# Swapping side chains on a minibinder for a YceI family protein

Our target was a YceI family protein from a Campylobacteraceae bacterium.

Target sequence: MKYLITLMLLCVTLPATEIPLTPQNTEVTFKVRHLFISTVKGRFTRLHGRCDIEKERLKMLFGSVEVASITTGSEKRDTHLVSEAFFDAARYPRMSLQLKSVDGDRAVAALTIRQTTHDLPLKIDKQAGTILLTGKISRKAYGLVWGKAVEATGAVVGDTVRIAISITPGVGGD

Starting minibinder: MNAEIQEIREIFFDSPETGEYFDRFYEKFMRENGNEEFRAMSQEDQAEKFLRGLKADMEAEAAQ

Backbone model:
Amino acid sequence: MKYLITLMLLCVTLPATEIPLTPQNTEVTFKVRHLFISTVKGRFTRLHGRCDIEKERLKMLFGSVEVASITTGSEKRDTHLVSEAFFDAARYPRMSLQLKSVDGDRAVAALTIRQTTHDLPLKIDKQAGTILLTGKISRKAYGLVWGKAVEATGAVVGDTVRIAISITPGVGGD
Amino acid sequence: MNAEIQEIREIFFDSPETGEYFDRFYEKFMRENGNEEFRAMSQEDQAEKFLRGLKADMEAEAAQ
């Protein structure tokens, strides 16, 4: 009995599990309001990164998406988004996120888009083996603007972009 | 159609329903506003005037 209890305590102190982020276990999506009442959804289909999970808690996360993998359901819109007029994927091929801190179901991450980095508050939700990180950004805070007419009217596209990152560690891994 | 307005159509009005609405409003807008004063505006000012009209039209439809 005493030896089993002591052994159990030593096992509890083992380090966190490192998990590679892959398109099979990770989904990066966003939503933005288009037109007066509609919403456009998008995702990135190519991504790279790593996270550390200890006792089902996220401890570390670093990841990036390839800008050229963006899809919103419209080829003409996607072409414009990757162009020098918007994301400028030729110069800035990746966006990146680095977890800075975690406190319960809240986190702060550094988000880099083009040459701008801002702190991003995130909410952490866990369900059925999936870790879901959600947050909001101002696209204008990253210099992501369409043009004078579009921005002056504000009706065609909103400033707030809702971001979601879903990680399911058991998919595609050991 | 001025190039800026056309780009807005292609990017933001990319479904059959939204494209048809855009085209219908554009024809009406040009009948009512496509005078010498409008044609003398820059492409940017033309686009802004057009989008302000479009926003108002969309707001009126949403109120019904």

Every structure and every verdict on binding that follows came from a computer prediction, and none was measured.

## Trial 1: Phe12Ala

We began with Phe12Ala, and the predicted call was far worse than the reference, our best design so far, which at this point was the starting one.

Phe12, in the binder's first helix, had rested against five target residues: His34, Trp146, Val150, Val156 and Val157. That is a largely aromatic and aliphatic setting, well suited to a phenyl ring. With alanine there, the binder could no longer be placed confidently on the target. A methyl group fills little of the space a ring leaves, so we had probably removed a hydrophobic anchor.

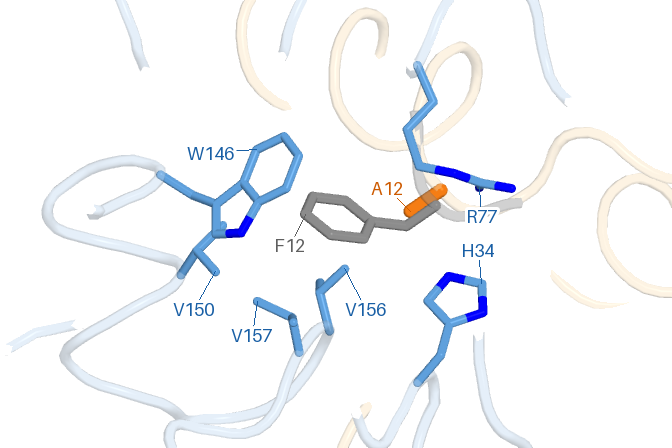
Phe12Ala, with the old side chain in gray, the new one in orange, and target residues His34, Arg77, Trp146, Val150, Val156 and Val157 in blue. Dashes in these pictures mark polar contacts in a single prediction; the description keeps to bonds found in a majority of the models.

## Trial 2: Leu51Ile

With Leu51Ile installed, the binder was predicted to be far inferior to the reference.

Leu51, in the binder's fourth helix, had leaned on the target's Ala149, Val150 and Thr153. The isoleucine variant gave no reliable docked structure. These two side chains are isomers, about equally greasy, so you might suspect a problem of shape. But the contacts did not explain so large a drop, and we kept leucine.

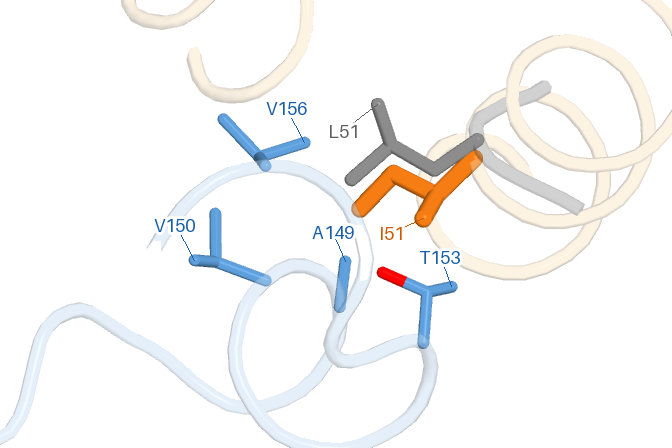
Leu51Ile laid onto the earlier design's pose, beside target residues Ala149, Val150, Thr153 and Val156.

## Trial 3: Glu7Thr, Glu48Tyr and Leu51Asp

For Glu7Thr, Glu48Tyr and Leu51Asp together, the computed binding call was greatly weakened relative to the reference.

Glu7, in the first helix, had hydrogen-bonded to the target's His80, while Glu48 and Leu51, in the fourth, had both lain against its Ala149. After the swaps, no trustworthy binding mode emerged. Aspartate at 51 was the natural suspect, because pressing a carboxylate onto a mostly nonpolar surface strips away its water with little in return. With three simultaneous changes, though, that remained a guess.

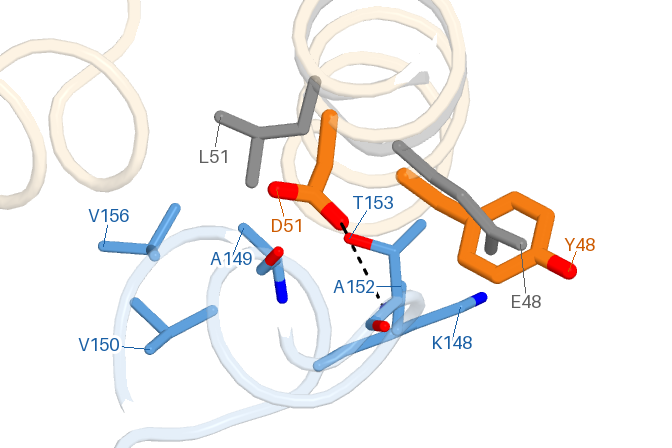
Leu51Asp and Glu48Tyr near target residues Lys148, Ala149, Val150, Ala152, Thr153 and Val156.

## Trial 4: Glu4Gln and Leu51Val

Next came the Glu4Gln and Leu51Val variant, whose modelled binding was about on par with that of the reference.

Binder position 4, in the first helix, only grazed the target's Ala149 with either side chain. The shorter Val51 held on to Ala149 but let go of Val150 and Thr153. Nearby, the binder's Glu48 picked up the target's Ala152, and its Lys55 traded a hydrogen bond to the Thr153 backbone for packing against that residue. Those adjustments may have offset the loss.

Notice that valine branches at the beta carbon just as isoleucine does, so branching alone could not account for trial 2. The reference stayed as it was.

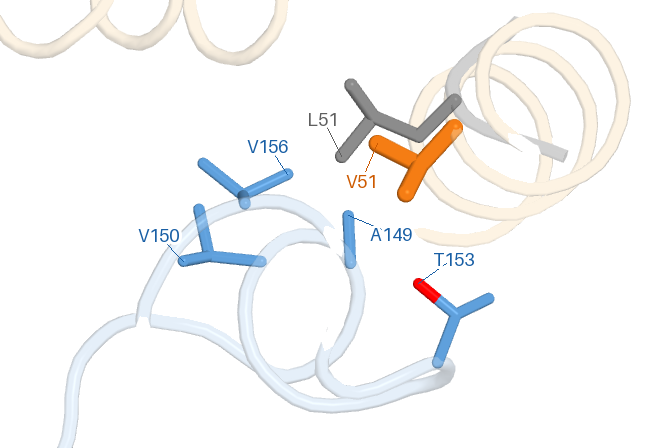
Leu51Val facing target residues Ala149, Val150, Thr153 and Val156.

## Trial 5: Glu48Ile, Lys55Glu and Glu59Trp

When we put Glu48Ile, Lys55Glu and Glu59Trp into the binder, predicted affinity rose, and this design became the reference.

All three sat along the fourth helix. Ile48 kept the contact with the target's Ala149 and added Lys148, whose long stem offers hydrocarbon surface. Glu55 gave up lysine's hydrogen bond to the backbone of Thr153, and lay against Thr153 and Ala155. Trp59 met the target's Phe36, as glutamate had, but brought a broad aromatic face to that ring. The binder's Leu51 also shifted from Thr153 to Val156.

Better nonpolar packing was a plausible reason for the gain, although this trial could not apportion the credit.

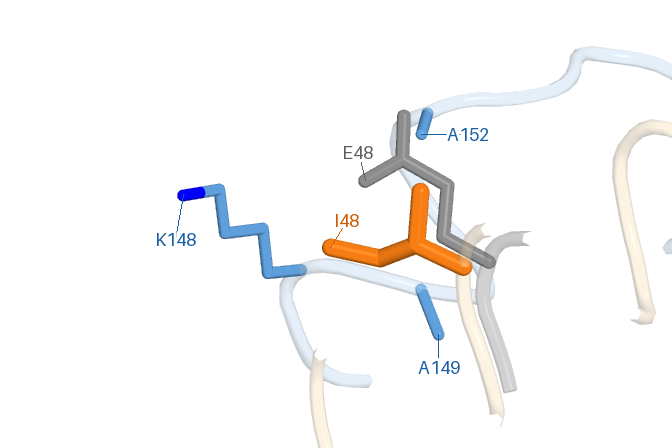
Glu48Ile alongside target residues Lys148, Ala149 and Ala152.

## Trial 6: Asp14Ser and Asn35Asp

The Asp14Ser and Asn35Asp form was expected to grip the target far less tightly than the reference.

Asp14, in the loop after the binder's first helix, had nestled against the target's Ser74 and formed a salt bridge with Arg77. Serine, small and uncharged, lost the bridge and merely brushed Ser74. Binder position 35, in another loop, made no lasting contact before or after. That pointed to the missing charge pair, though an indirect effect of Asn35Asp could not be excluded.

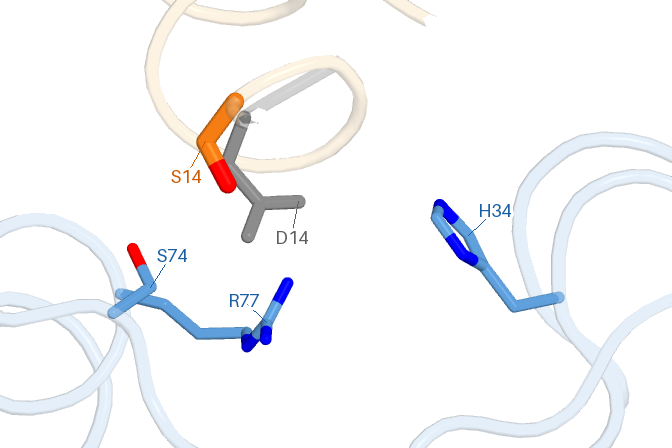
Asp14Ser with target residues His34, Ser74 and Arg77.

## Trial 7: Glu10Lys and Arg52Trp

For Glu10Lys with Arg52Trp, the predicted call was far worse than the reference.

Glu10, in the first helix, had packed against the target's Lys76 and formed a salt bridge with it. Arg52, in the fourth, had only skimmed Ala152 and Thr153. The variant's position on the target was left uncertain. Turning an attraction into a meeting of two lysines could have done that, but so could a bulky indole at the rim of the interface.

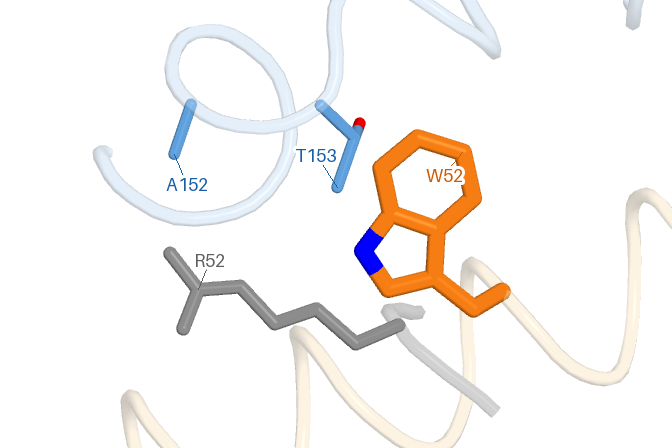
Arg52Trp near target residues Ala152 and Thr153.

## Trial 8: Glu10Asp

With Glu10Asp installed, the binder was predicted to be roughly equivalent to the reference.

Aspartate is one methylene shorter, yet it preserved both the packing and the salt bridge with the target's Lys76. A flexible lysine can presumably reach a carboxylate at either distance. With nothing gained, we stayed with Glu10.

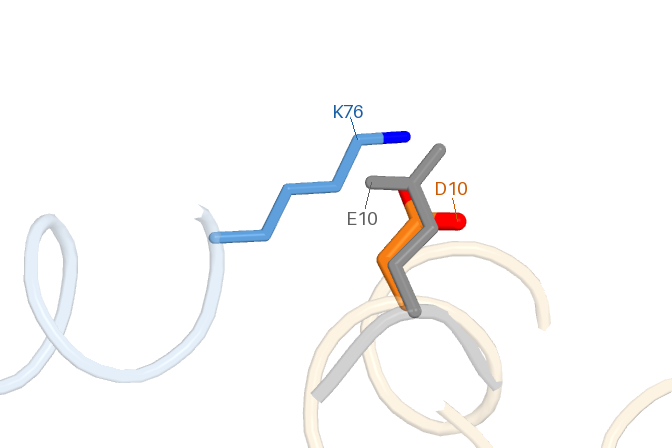
Glu10Asp opposite the target's Lys76.

## Trial 9: Glu7Lys and Asp14Arg

The computed binding call for Glu7Lys with Asp14Arg was sharply weakened relative to the reference.

By now the binder's Glu7 made only glancing contact with the target's His80, while Asp14 still paired with Arg77. The variant yielded no convincing complex. Think about what it presented: two new positive charges toward a helix already carrying Lys76 and Arg77. Repulsion was a reasonable inference, especially at position 14, although the swaps were not separated.

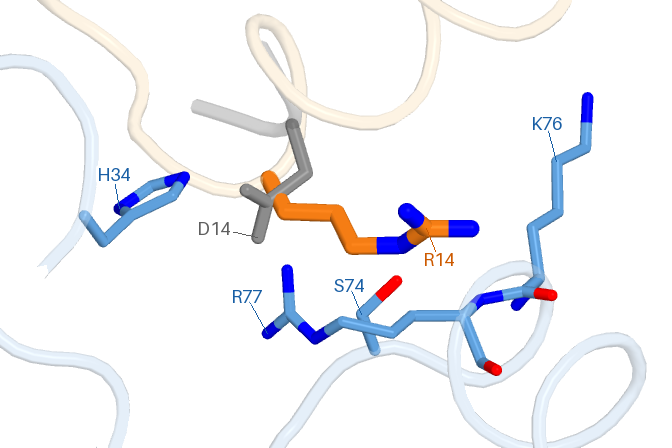
Asp14Arg laid onto the earlier design's pose, with target residues His34, Ser74, Lys76 and Arg77.

## Trial 10: Phe13Lys

We then assessed the Phe13Lys variant, and its modelled binding was far weaker than that of the reference.

Phe13, in the loop beside the binder's Phe12, had just one target partner, Leu35. Even so, with lysine there the binder found no dependable placement. A charged, flexible chain is a poor substitute for a ring covering a leucine, and the ring may also have steadied the binder's own loop. A residue with a single partner could evidently matter a great deal.

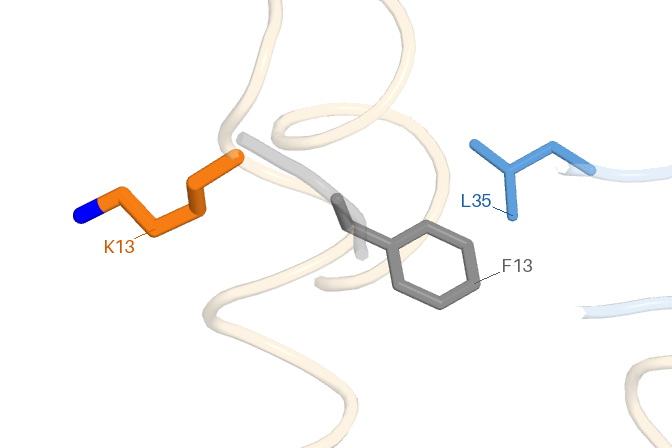
Phe13Lys laid onto the earlier design's pose, next to the target's Leu35.

## Trial 11: Ile48Leu

When we put Ile48Leu into the binder, predicted affinity held about level.

Leucine stayed against the target's Ala149 and dropped the contact with Lys148, which therefore seemed to be worth little. Compare this with position 51, a turn along the same helix, where exchanging these same isomers had been so costly. The reference kept Ile48.

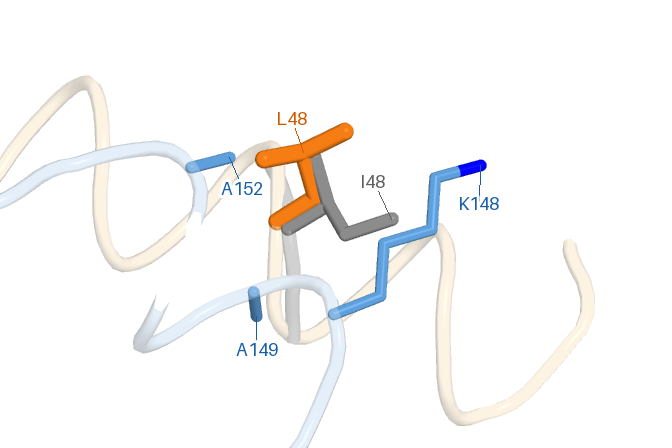
Ile48Leu beside target residues Lys148, Ala149 and Ala152.

## Trial 12: Ile48Glu

The Ile48Glu form was expected to grip the target about as tightly as the reference.

This swap restored the starting residue. Glu48 lay against the target's Ala149 and Ala152 and formed a salt bridge with Lys148, as did the binder's Asp45. Salt bridges exposed to water often add little, and here they appeared merely to match isoleucine's packing.

We kept Ile48, but we had learned something about trial 5: its gain probably came from Lys55Glu, Glu59Trp or both.

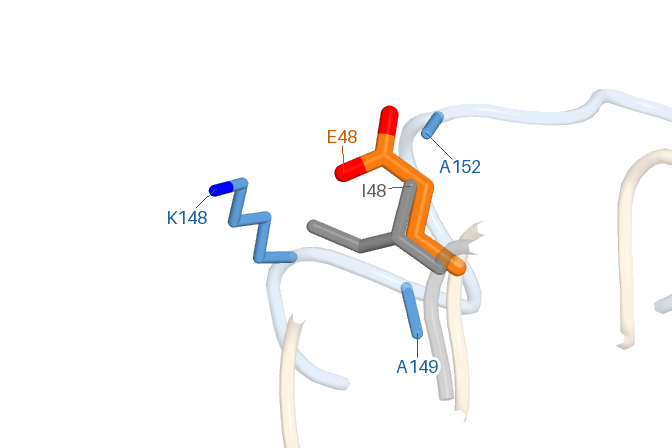
Ile48Glu with target residues Lys148, Ala149 and Ala152.

## Trial 13: Asp14Ala and Ala47Ile

Asp14Ala with Ala47Ile drew a predicted call of far worse than the reference.

Alanine at binder position 14 could offer no charge to the target's Arg77. Ala47, in the fourth helix, had scarcely reached the target's Ala149, and a larger isoleucine might have crowded its surroundings. The modelled complex was too uncertain to show new contacts. Either swap could have contributed, but the loss of Asp14 was becoming a recurring theme.

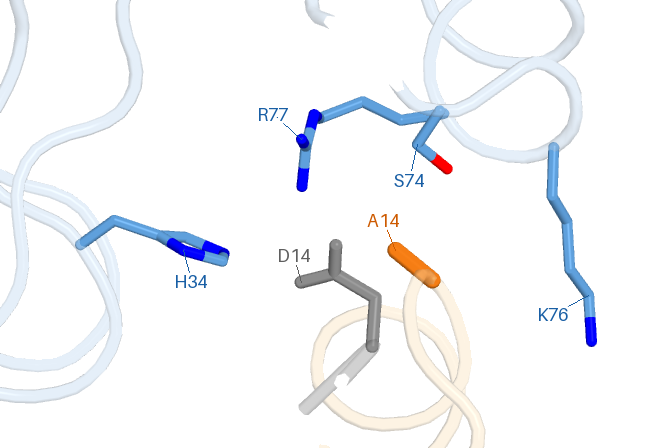
Asp14Ala near target residues His34, Ser74, Lys76 and Arg77.

## Trial 14: Glu7Phe

With Glu7Phe installed, the binder was predicted to be superior, and it became the reference.

Where glutamate had hardly engaged the target's His80, phenylalanine settled against both His80 and Trp146. Around it, the binder's Ile11 exchanged His80 for Lys76, and Leu51 regained Thr153 as Glu55 lost its packing there. Because this was a lone swap, we could give it the credit. The likely reason was that a ring made use of two aromatic neighbors that the carboxylate had left underused.

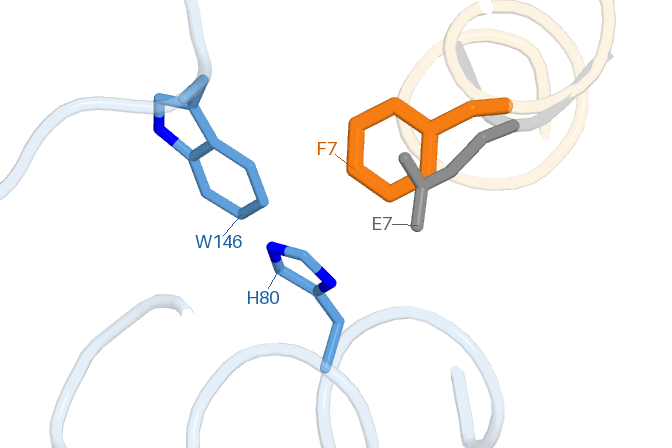
Glu7Phe facing target residues His80 and Trp146.

## Trial 15: Leu51Val and Leu54Tyr

For Leu51Val with Leu54Tyr, the computed binding call was improved, and both swaps passed into the reference.

Val51 retained the target's Ala149, Thr153 and Val156, releasing Val150. Leu54, also in the fourth helix, had made no consistent target contact, whereas the longer tyrosine reached Ala155. The binder's Glu55 now packed against Thr153 in place of a hydrogen bond, and Met58 gained the target's Phe36 as Ala62 lost it.

Valine had brought no gain in trial 4, which made tyrosine the tempting explanation. But the background had changed, and the smaller residue might have made room for the larger, so the credit belonged to the pair.

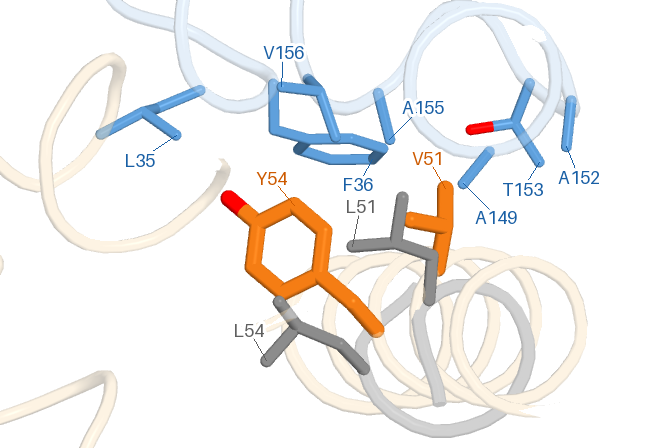
Leu51Val and Leu54Tyr with target residues Leu35, Phe36, Ala149, Thr153, Ala155 and Val156.

## Trial 16: Asp14Gln and Glu55Lys

We turned to the Asp14Gln and Glu55Lys variant, whose modelled binding was far weaker than that of the reference.

The binder's Gln14 hydrogen-bonded to the target's Ser74 but made no salt bridge with Arg77. Lys55 packed against Thr153 and Ala155, just as glutamate had. The contacts therefore implicated position 14, where a neutral hydrogen bond seemed unable to replace a charge pair. Still, Glu55Lys reversed a swap from trial 5 and may have added to the cost.

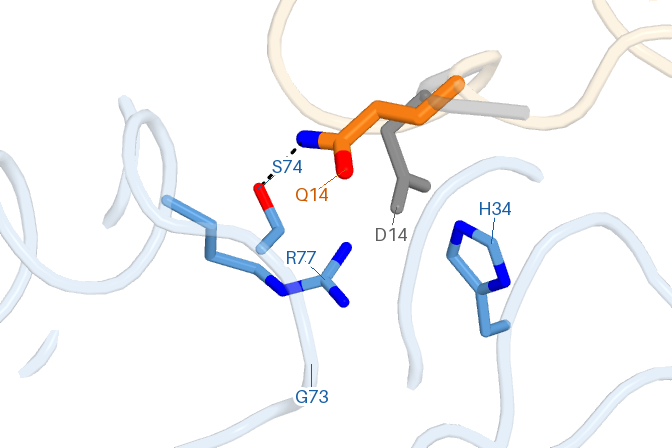
Asp14Gln among target residues His34, Gly73, Ser74 and Arg77.

## What this target asked of a binder

The best design overall came from trial 15 and carried Glu7Phe, Glu48Ile, Leu51Val, Leu54Tyr, Lys55Glu and Glu59Trp. It was predicted to bind far better than the start, with a confidently modelled interface.

Final minibinder: MNAEIQFIREIFFDSPETGEYFDRFYEKFMRENGNEEFRAMSQEDQAIKFVRGYEADMWAEAAQ

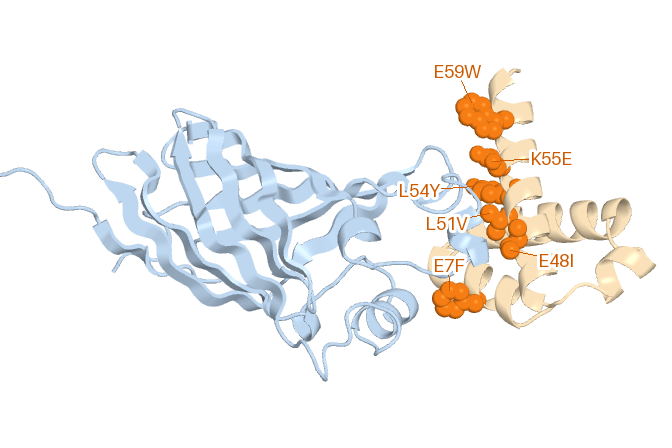
The whole final complex, with the target in pale blue, the binder in pale orange and the side chains that differ from the start as orange spheres.

So what should you take away? The predictions favored a cluster of aromatic residues on the binder's first helix and the loop after it: Phe7 against the target's His80 and Trp146, Phe12 among His34, Trp146 and the valines, and Phe13 on Leu35. The binder's Ile8 and Ile11, never varied, completed that surface.

They favored acidic residues facing the target's basic helix. Every variant that lost Asp14, the partner of Arg77, fared far worse, though each carried a second swap. Position 10 accepted either acid, although its bridge to Lys76 was not among the final contacts.

Along the binder's fourth helix, they favored leucine or valine at 51, with Val51 and Tyr54 as a pair, and the combination of Glu55 over the target's Thr153 and Ala155 with Trp59 on its Phe36. Position 48 was forgiving, accepting isoleucine, leucine or glutamate.

The predictions argued against shrinking Phe12, putting lysine at 13 or placing isoleucine at 51. On the less direct evidence of combined swaps, they also discouraged aspartate at 51, a neutral residue at 14, and positive charges facing the target's Lys76 and Arg77.